# Side-chain replacements in a minibinder against Avd

The target was the bacterial diversity-generating retroelement protein Avd.

Target sequence: MSACRPRTGQSHRRNAGRRGSRARRERNDEEQDKLVILTRCFDLLAWLVPKSETFPRAHRHTVVQRLVDSALDFQELLFRARKATGTTRRQRLQEADARLDQLRLYLRLAHHWHWLNDGQYEHVGRLVAELGRLLGGWVRQESERRSTPG

Starting binder sequence: MSEETKKVLKAYNEFMEKLEKMADKKDDADIISFFFDFVEELSNMNKGLLKAGKYGKADEKEPSTVEIIFKVQKEAQKRVLEILEEKRKKE

Co-folded model of the target and the binder:
């Protein structure tokens, strides 16, 4: 009676209920952490994409498009990484890092061609550098998650 | 107003309407996920403008569709952050 009774089952179910609440808070915390990198990504795009509309019209379908695609692809890969887990998430983060490198290249070219002045180049460089740091932190977090069995 | 801009504003209005209905009913993660789905939709519109050759300003005095996309995204983000802060204070 007592060993099979609701007390033991209720104890497990009460603990499972507490795990449910804790899991919900952990999911909320994780999504709030992803707000940081995605918000900084928005800051970059909100500055860069409208700014690129001022770049020479003759280059719009070549270099400007590649520049803007690199930035938008980076954002898309962050969205896909957020929705994925495990190996797939790590792959998306690696792809995002490659897109960030492509973006650095095209920003350097835009600066070389004077489409961006020195101050603008320094500004966008700081935004890209911060995204690099945040991306690296996310990659490290995923490695720690893999090393800490749940 | 261009058809592309009309689509952006319609998407924004629908997002904001649904967001307000979610505020007290859904977890923070659901609200943040809904916001990111909206941002992804706007990102796809940006890519579409590039492919269709509709990227760029026709009139310096009026905002481009691209500028409007980022304006509505900023307003949506602001409202999402306000909702999350209000929920935290009630806890």
């Amino acid at each position: 009676m007592s060993a099979c009774r609701p007390r033991t089952g209720q104890s497990h179910r009460r603990n499972a209920g507490r795990r449910g609440s804790r899991a919900r808070r952990e999911r909320n915390d994780e999504e709030q952490d992803k707000l940081v990198i995605l918000t900084r990504c928005f800051d970059l795009l909100a500055w860069l994409v409208p700014k690129s509309e001022t770049f020479p019209r003759a280059h719009r379908h070549t270099v400007v498009q590649r520049l803007v695609d690199s930035a938008l692809d980076f954002q898309e890969l962050l969205f896909r990484a957020r929705k994925a887990t495990g190996t797939t998430r790590r792959q998306r983060l690696q792809e995002a890092d490659a897109r960030l490198d492509q973006l650095r290249l095209y920003l350097r070219l835009a600066h070389h061609w004077h489409w961006l002045n020195d101050g603008q180049y320094e500004h966008v460089g700081r935004l890209v550098a911060e995204l690099g740091r945040l991306l690296g932190g996310w990659v490290r977090q995923e490695s720690e998650r893999r090393s800490t069995p749940g | 107003m261009s058809e592309e801009t009309k689509k952006v504003l319609k998407a924004y209005n629908e997002f904001m309407e649904k967001l307000e209905k979610m505020a007290d009913k859904k977890d923070d993660a659901d609200i943040i996920s809904f916001f990111f789905d909206f941002v992804e939709e706007l990102s796809n519109m940006n890519k579409g403008l590039l492919k269709a050759g509709k990227y760029g300003k026709a009139d310096e005095k009026e905002p481009s569709t691209v500028e409007i996309i980022f304006k509505v995204q900023k307003e949506a983000q602001k409202r999402v952050l306000e909702i999350l802060e209000e929920k935290r204070k009630k806890e």

Every structure and every gain, loss or tie described here was computed rather than measured.

## Y55I+G56D

If the binder took on Y55I+G56D, its engagement with Avd was expected to be preserved. In the binder's loop, Tyr55 had touched target Val49, Ser52, Glu53 and Arg60, whereas Ile55 reached only Glu53. Asp56 traded glycine's backbone hydrogen bond to target Glu53 for a salt bridge with Arg60, perhaps offsetting the lost packing. The starting design remained the incumbent.

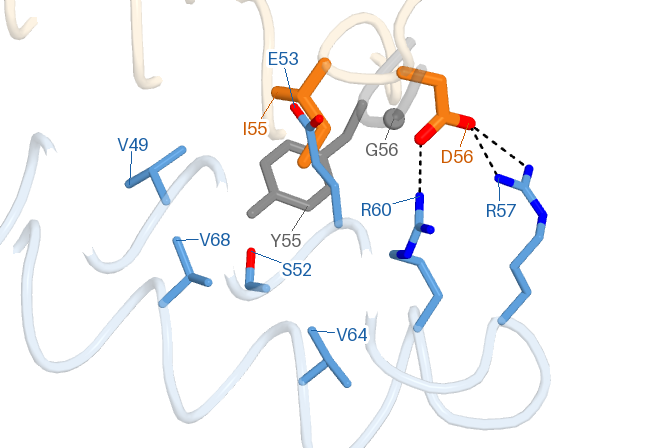
Y55I+G56D near target Val49, Ser52, Glu53 and Arg60, with old side chains gray, new ones orange and target residues blue. These views use one predicted model apiece and draw its polar contacts as dashes; only those that persist from model to model count as bonds in the text.

## D28P+V39L

Predicted binding under D28P+V39L improved, making this design the incumbent. On binder helix 2, Val39 had touched only target Phe79; the longer leucine also reached Phe42, plausibly burying more hydrophobic surface. Pro28 stayed against target Asn28 but lost aspartate's hydrogen bond to Gln32. The pairing left each replacement's share uncertain.

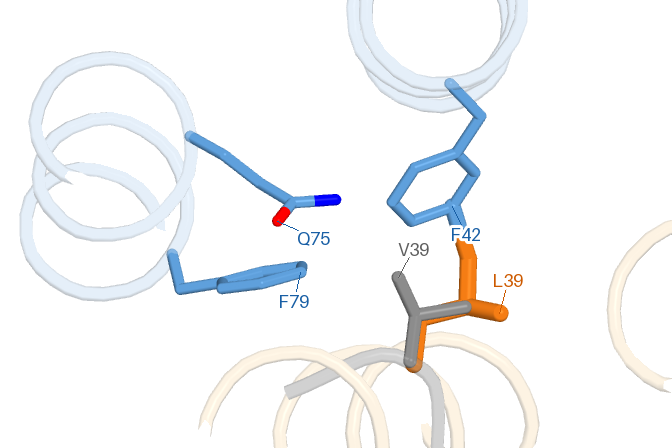
V39L with target Phe42, Gln75 and Phe79.

## D30F+V66R

Modelled binding after D30F+V66R deteriorated. Phe30 gave up aspartate's salt bridge to target Arg27 and found no lasting partner. On helix 3, Arg66 only grazed target Val49 and Glu53, where valine had packed. Either loss could have mattered, and neither replacement was kept.

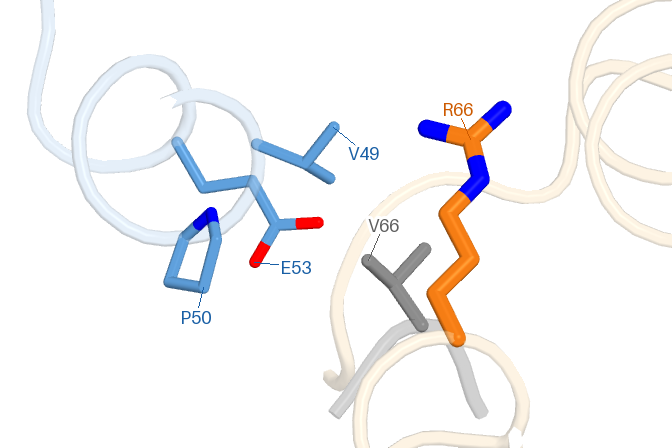
V66R beside target Val49, Pro50 and Glu53.

## P28T+S43L

The prediction was that P28T+S43L left binding about unchanged, so the incumbent stayed. Thr28 added target Gln32 to the existing Asn28 contact. On helix 2, Leu43 exchanged serine's hydrogen bond to target Gln75 for packing against Leu72, Glu76 and Phe79, apparently an even trade.

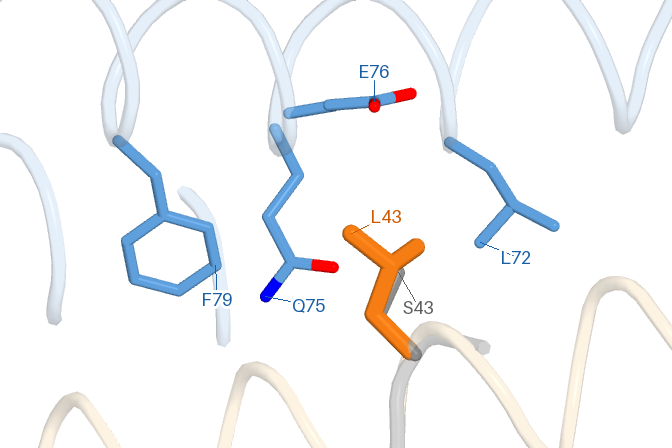
S43L among target Leu72, Gln75, Glu76 and Phe79.

## S43W+Y55D

With S43W+Y55D introduced, computed affinity held steady. Trp43 replaced serine's hydrogen bond with one to the backbone of target Leu72 and lay against Gln75, Glu76 and Phe79. Asp55 lost all of tyrosine's stable contacts. A gain may have cancelled a loss, and the incumbent was retained.

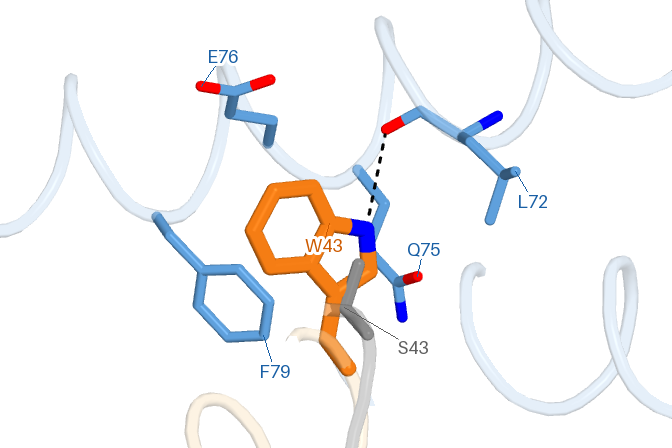
S43W among target Leu72, Gln75, Glu76 and Phe79.

## S33E+K57H

Once the binder took on S33E+K57H, its predicted engagement was enhanced, and both replacements were carried forward. On helix 2, Ser33 had hydrogen-bonded to target Arg82. Glu33 instead formed a salt bridge with target Arg27, although it sat close to the similarly charged Glu31. Binder loop position 57 only brushed Avd as either lysine or histidine. Elsewhere, binder Leu42, Leu50 and Lys74 gained contacts with target Phe42, Val49 and Asp43, respectively.

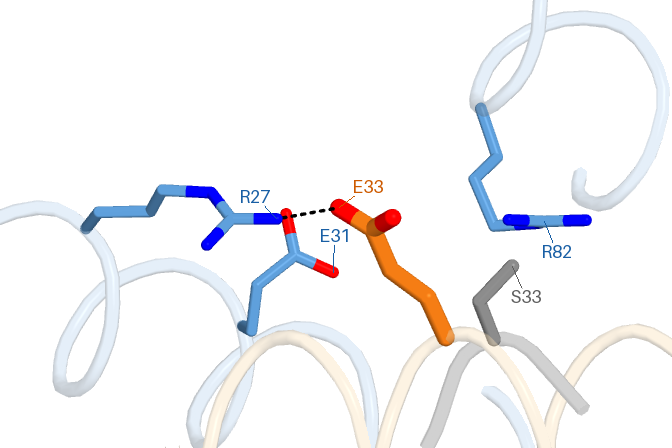
S33E with target Arg27, Glu31 and Arg82.

## E33S

Modelled binding under E33S was impaired. Restoring serine removed the salt bridge to target Arg27 and left only a faint contact with Arg82, while binder Leu50 slipped off target Val49. Because His57 stayed in place, this design isolated the value of Glu33, which was kept.

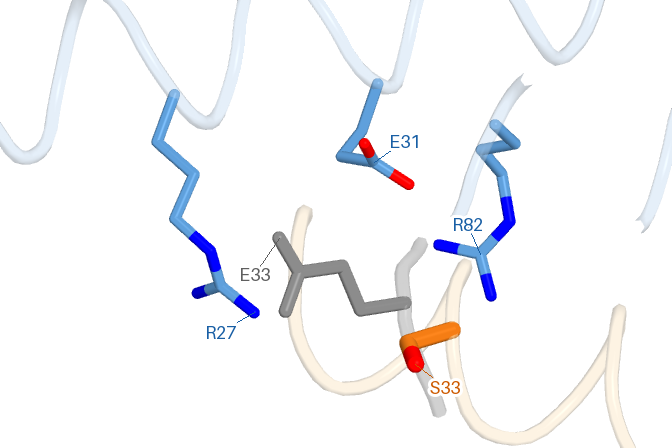
E33S with target Arg27, Glu31 and Arg82.

## G56D

Predicted binding after G56D deteriorated sharply, and the incumbent stood. Gly56 had skimmed target Glu53, and Asp56 scarcely reached Arg60. Farther away, binder Leu39 and Leu42 came off target Phe42, and binder Lys74 traded its salt bridge for packing on that ring. Glycine may have permitted a loop shape that seated the helices well. Any such need depended on context, since G56D had been tolerated alongside Y55I in the starting design.

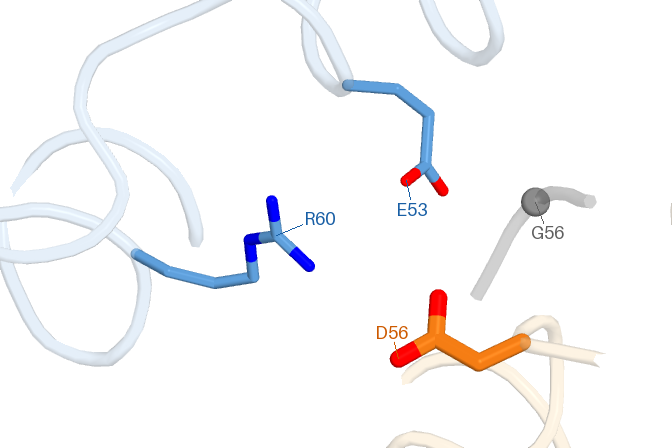
G56D near target Glu53 and Arg60, with the old binder superposed on the new pose.

## F36L

The prediction was that F36L strengthened binding greatly, and this design became the incumbent. Leu36, on helix 2, touched the same target residues as phenylalanine had: Lys34, Leu35, Leu38 and Arg82. Those contacts alone did not explain the gain. The smaller side chain may have let the helix settle better, as binder Glu33 gained a backbone hydrogen bond to target Arg82, and binder Asp37 a salt bridge to target Lys83.

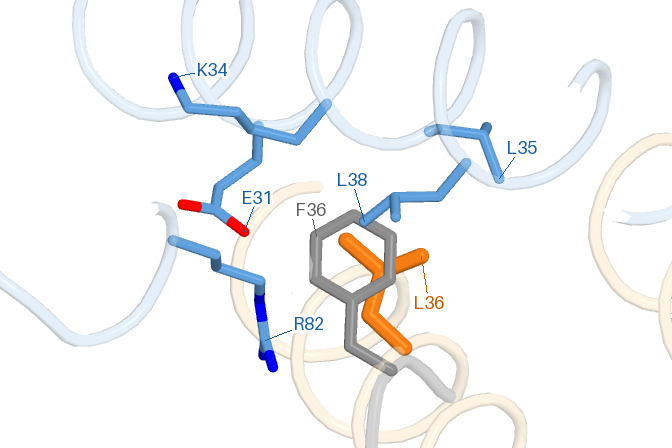
F36L among target Lys34, Leu35, Leu38 and Arg82.

## K74H

With K74H introduced, computed affinity hardly moved. On helix 3, histidine lost lysine's salt bridge to target Asp43 and made no stable contact of its own. That ion pair apparently contributed little, as often happens when water competes for the charges. Lys74 stayed.

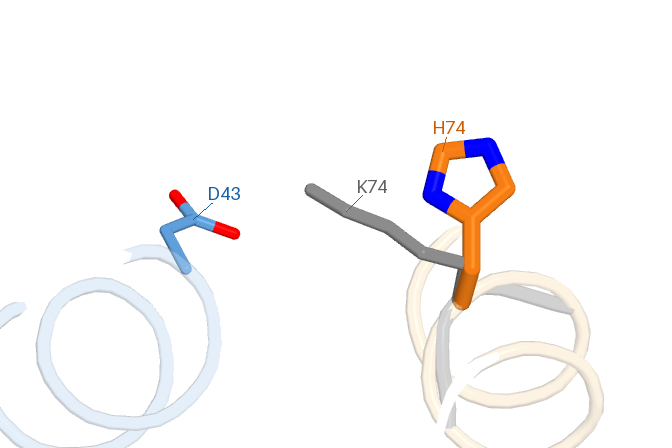
K74H near target Asp43.

## F70V+E91P

If the binder took on F70V+E91P, its engagement was expected to suffer. Phe70, on helix 3, had spanned target Phe42, Leu45, Ala46 and Val49, but valine reached only Ala46. The binder's terminal residue 91 had no lasting contact in either form. Poorer coverage of the hydrophobic patch was the likelier cause, though it was not isolated, and both replacements were dropped.

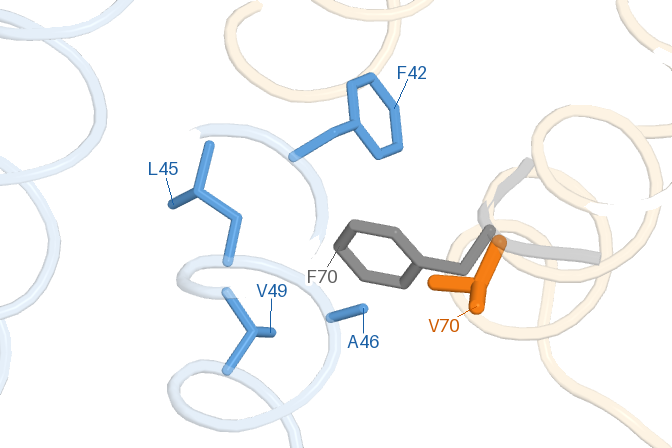
F70V facing target Phe42, Leu45, Ala46 and Val49.

## Y55M

Predicted binding under Y55M was preserved. In the incumbent, Tyr55 packed only against target Glu53, and methionine did the same, suggesting that this loop position did not need an aromatic ring. Tyrosine was retained.

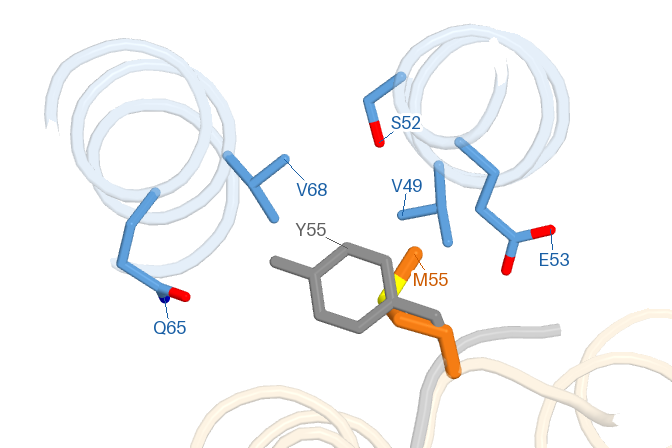
Y55M near target Val49, Ser52 and Glu53.

## L36G+V66F

Modelled binding after L36G+V66F worsened greatly, and the design was set aside. Lacking a side chain, Gly36 lost leucine's packing and merely skirted target Leu35, Phe79 and Arg82; glycine also tends to destabilize helices. Phe66 rested against target Val49 more fully than valine had, which apparently could not compensate.

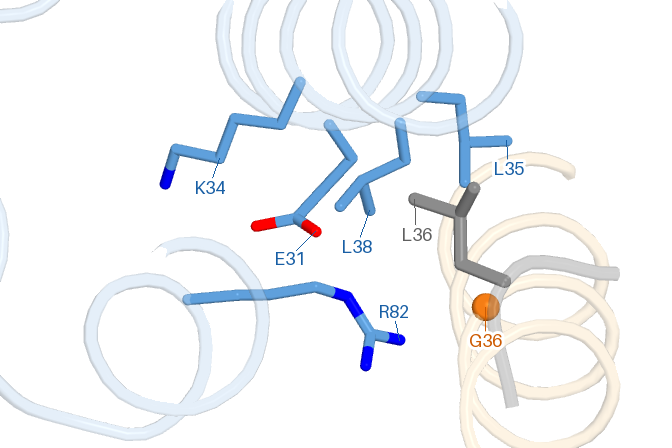
L36G among target Lys34, Leu35, Leu38 and Arg82.

## D30W+F70I

D30W+F70I was predicted to weaken binding severely. Trp30 forfeited the salt bridge to target Arg27, and Ile70, like valine before it, held only target Ala46. Binder residues 27 to 29 also lost packing against target Arg24 and Asn28. Loosening two separate parts of the interface may explain the size of the drop. The incumbent stood.

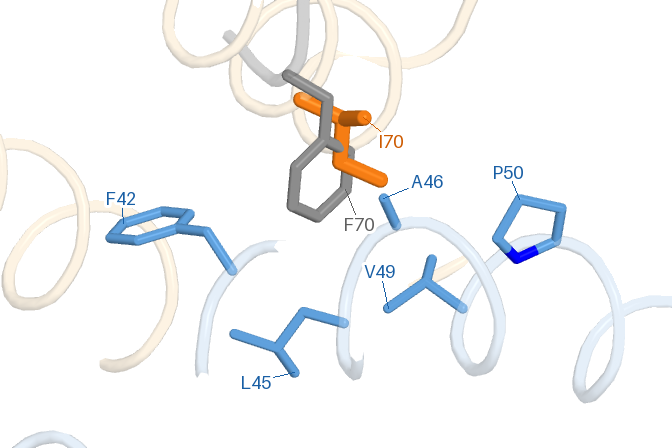
F70I facing target Phe42, Leu45, Ala46 and Val49.

## P28M+N46L

With P28M+N46L introduced, computed affinity held level, and neither replacement was adopted. Met28 had less contact with target Asn28 than proline had. On helix 2, Asn46 had hardly reached target Phe42, whereas leucine packed against Leu72. Losses elsewhere, including binder Asp37's salt bridge to target Lys83, may have offset that packing.

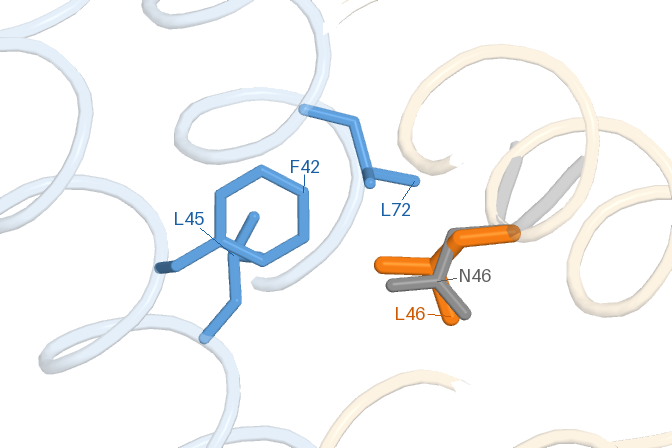
N46L with target Phe42, Leu45 and Leu72.

## P28T+E67P

When the binder took on P28T+E67P, its modelled engagement was preserved. Thr28 touched target Asn28 as proline had, and position 67 on helix 3 made no stable contact before or after. Proline can disrupt a helix, but no net penalty appeared here. The incumbent remained.

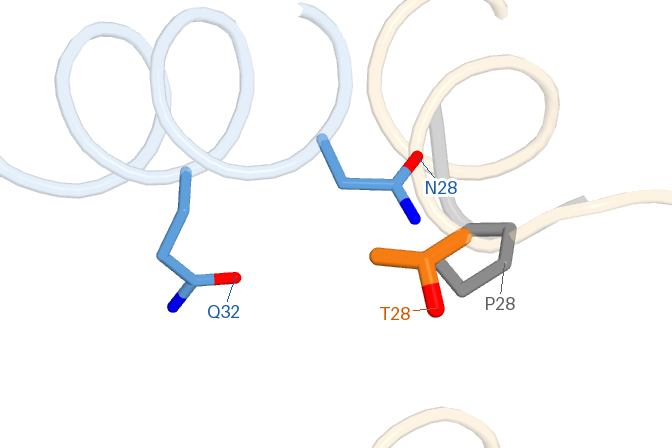
P28T beside target Asn28 and Gln32.

## P28D+E33D

Predicted binding under P28D+E33D remained comparable, leaving the incumbent in place. Asp28 kept the contact with target Asn28. The shorter Asp33 lost glutamate's salt bridge to target Arg27 but formed one with Arg82, despite lying near the negative Glu31. An acid at this position could apparently use either arginine.

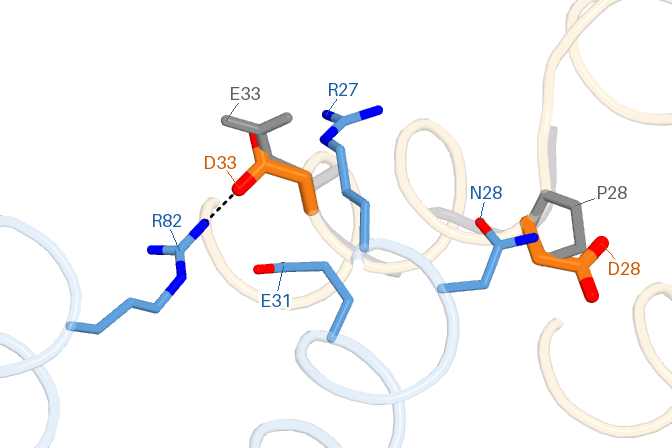
P28D+E33D with target Arg27, Asn28, Glu31 and Arg82.

## The overall best: D28P+S33E+F36L+V39L+K57H

The best design of the series was predicted to bind far better than the start, with a confidently modelled interface.

Final binder sequence: MSEETKKVLKAYNEFMEKLEKMADKKDPADIIEFFLDFLEELSNMNKGLLKAGKYGHADEKEPSTVEIIFKVQKEAQKRVLEILEEKRKKE

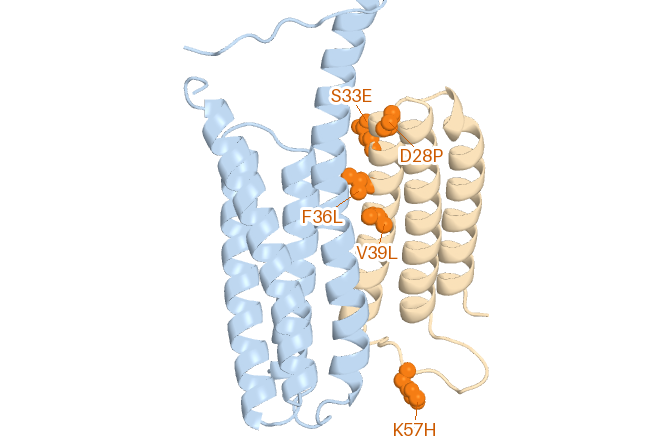
The whole final complex, with Avd pale blue, the binder pale orange and side chains that differ from the start as orange spheres.

## What Avd wants from a binder

The predictions favored hydrophobic side chains sized to their sites. At binder position 36, leucine clearly outdid phenylalanine against target Leu35 and Leu38. At position 70, the better designs kept phenylalanine across target Phe42, Leu45, Ala46 and Val49, and at 39 they carried leucine between target Phe42 and Phe79. The evidence for both positions came from paired replacements.

Around this core, the predictions favored acids facing Avd's basic residues, most clearly at binder position 33 and probably at 30, both within reach of target Arg27. Binder Asp37 and Glu40 also paired with target Lys83, although neither was varied. Binder positions 28, 43, 46, 55, 67 and 74 tolerated change, often within pairs, and added bulk at 43 or 46 brought no net gain.

The models argued against serine at binder position 33 and against replacing Gly56 alone with aspartate. They also disfavored designs that combined an aromatic residue at 30, glycine at 36, arginine at 66, or valine or isoleucine at 70 with the partner replacements tried.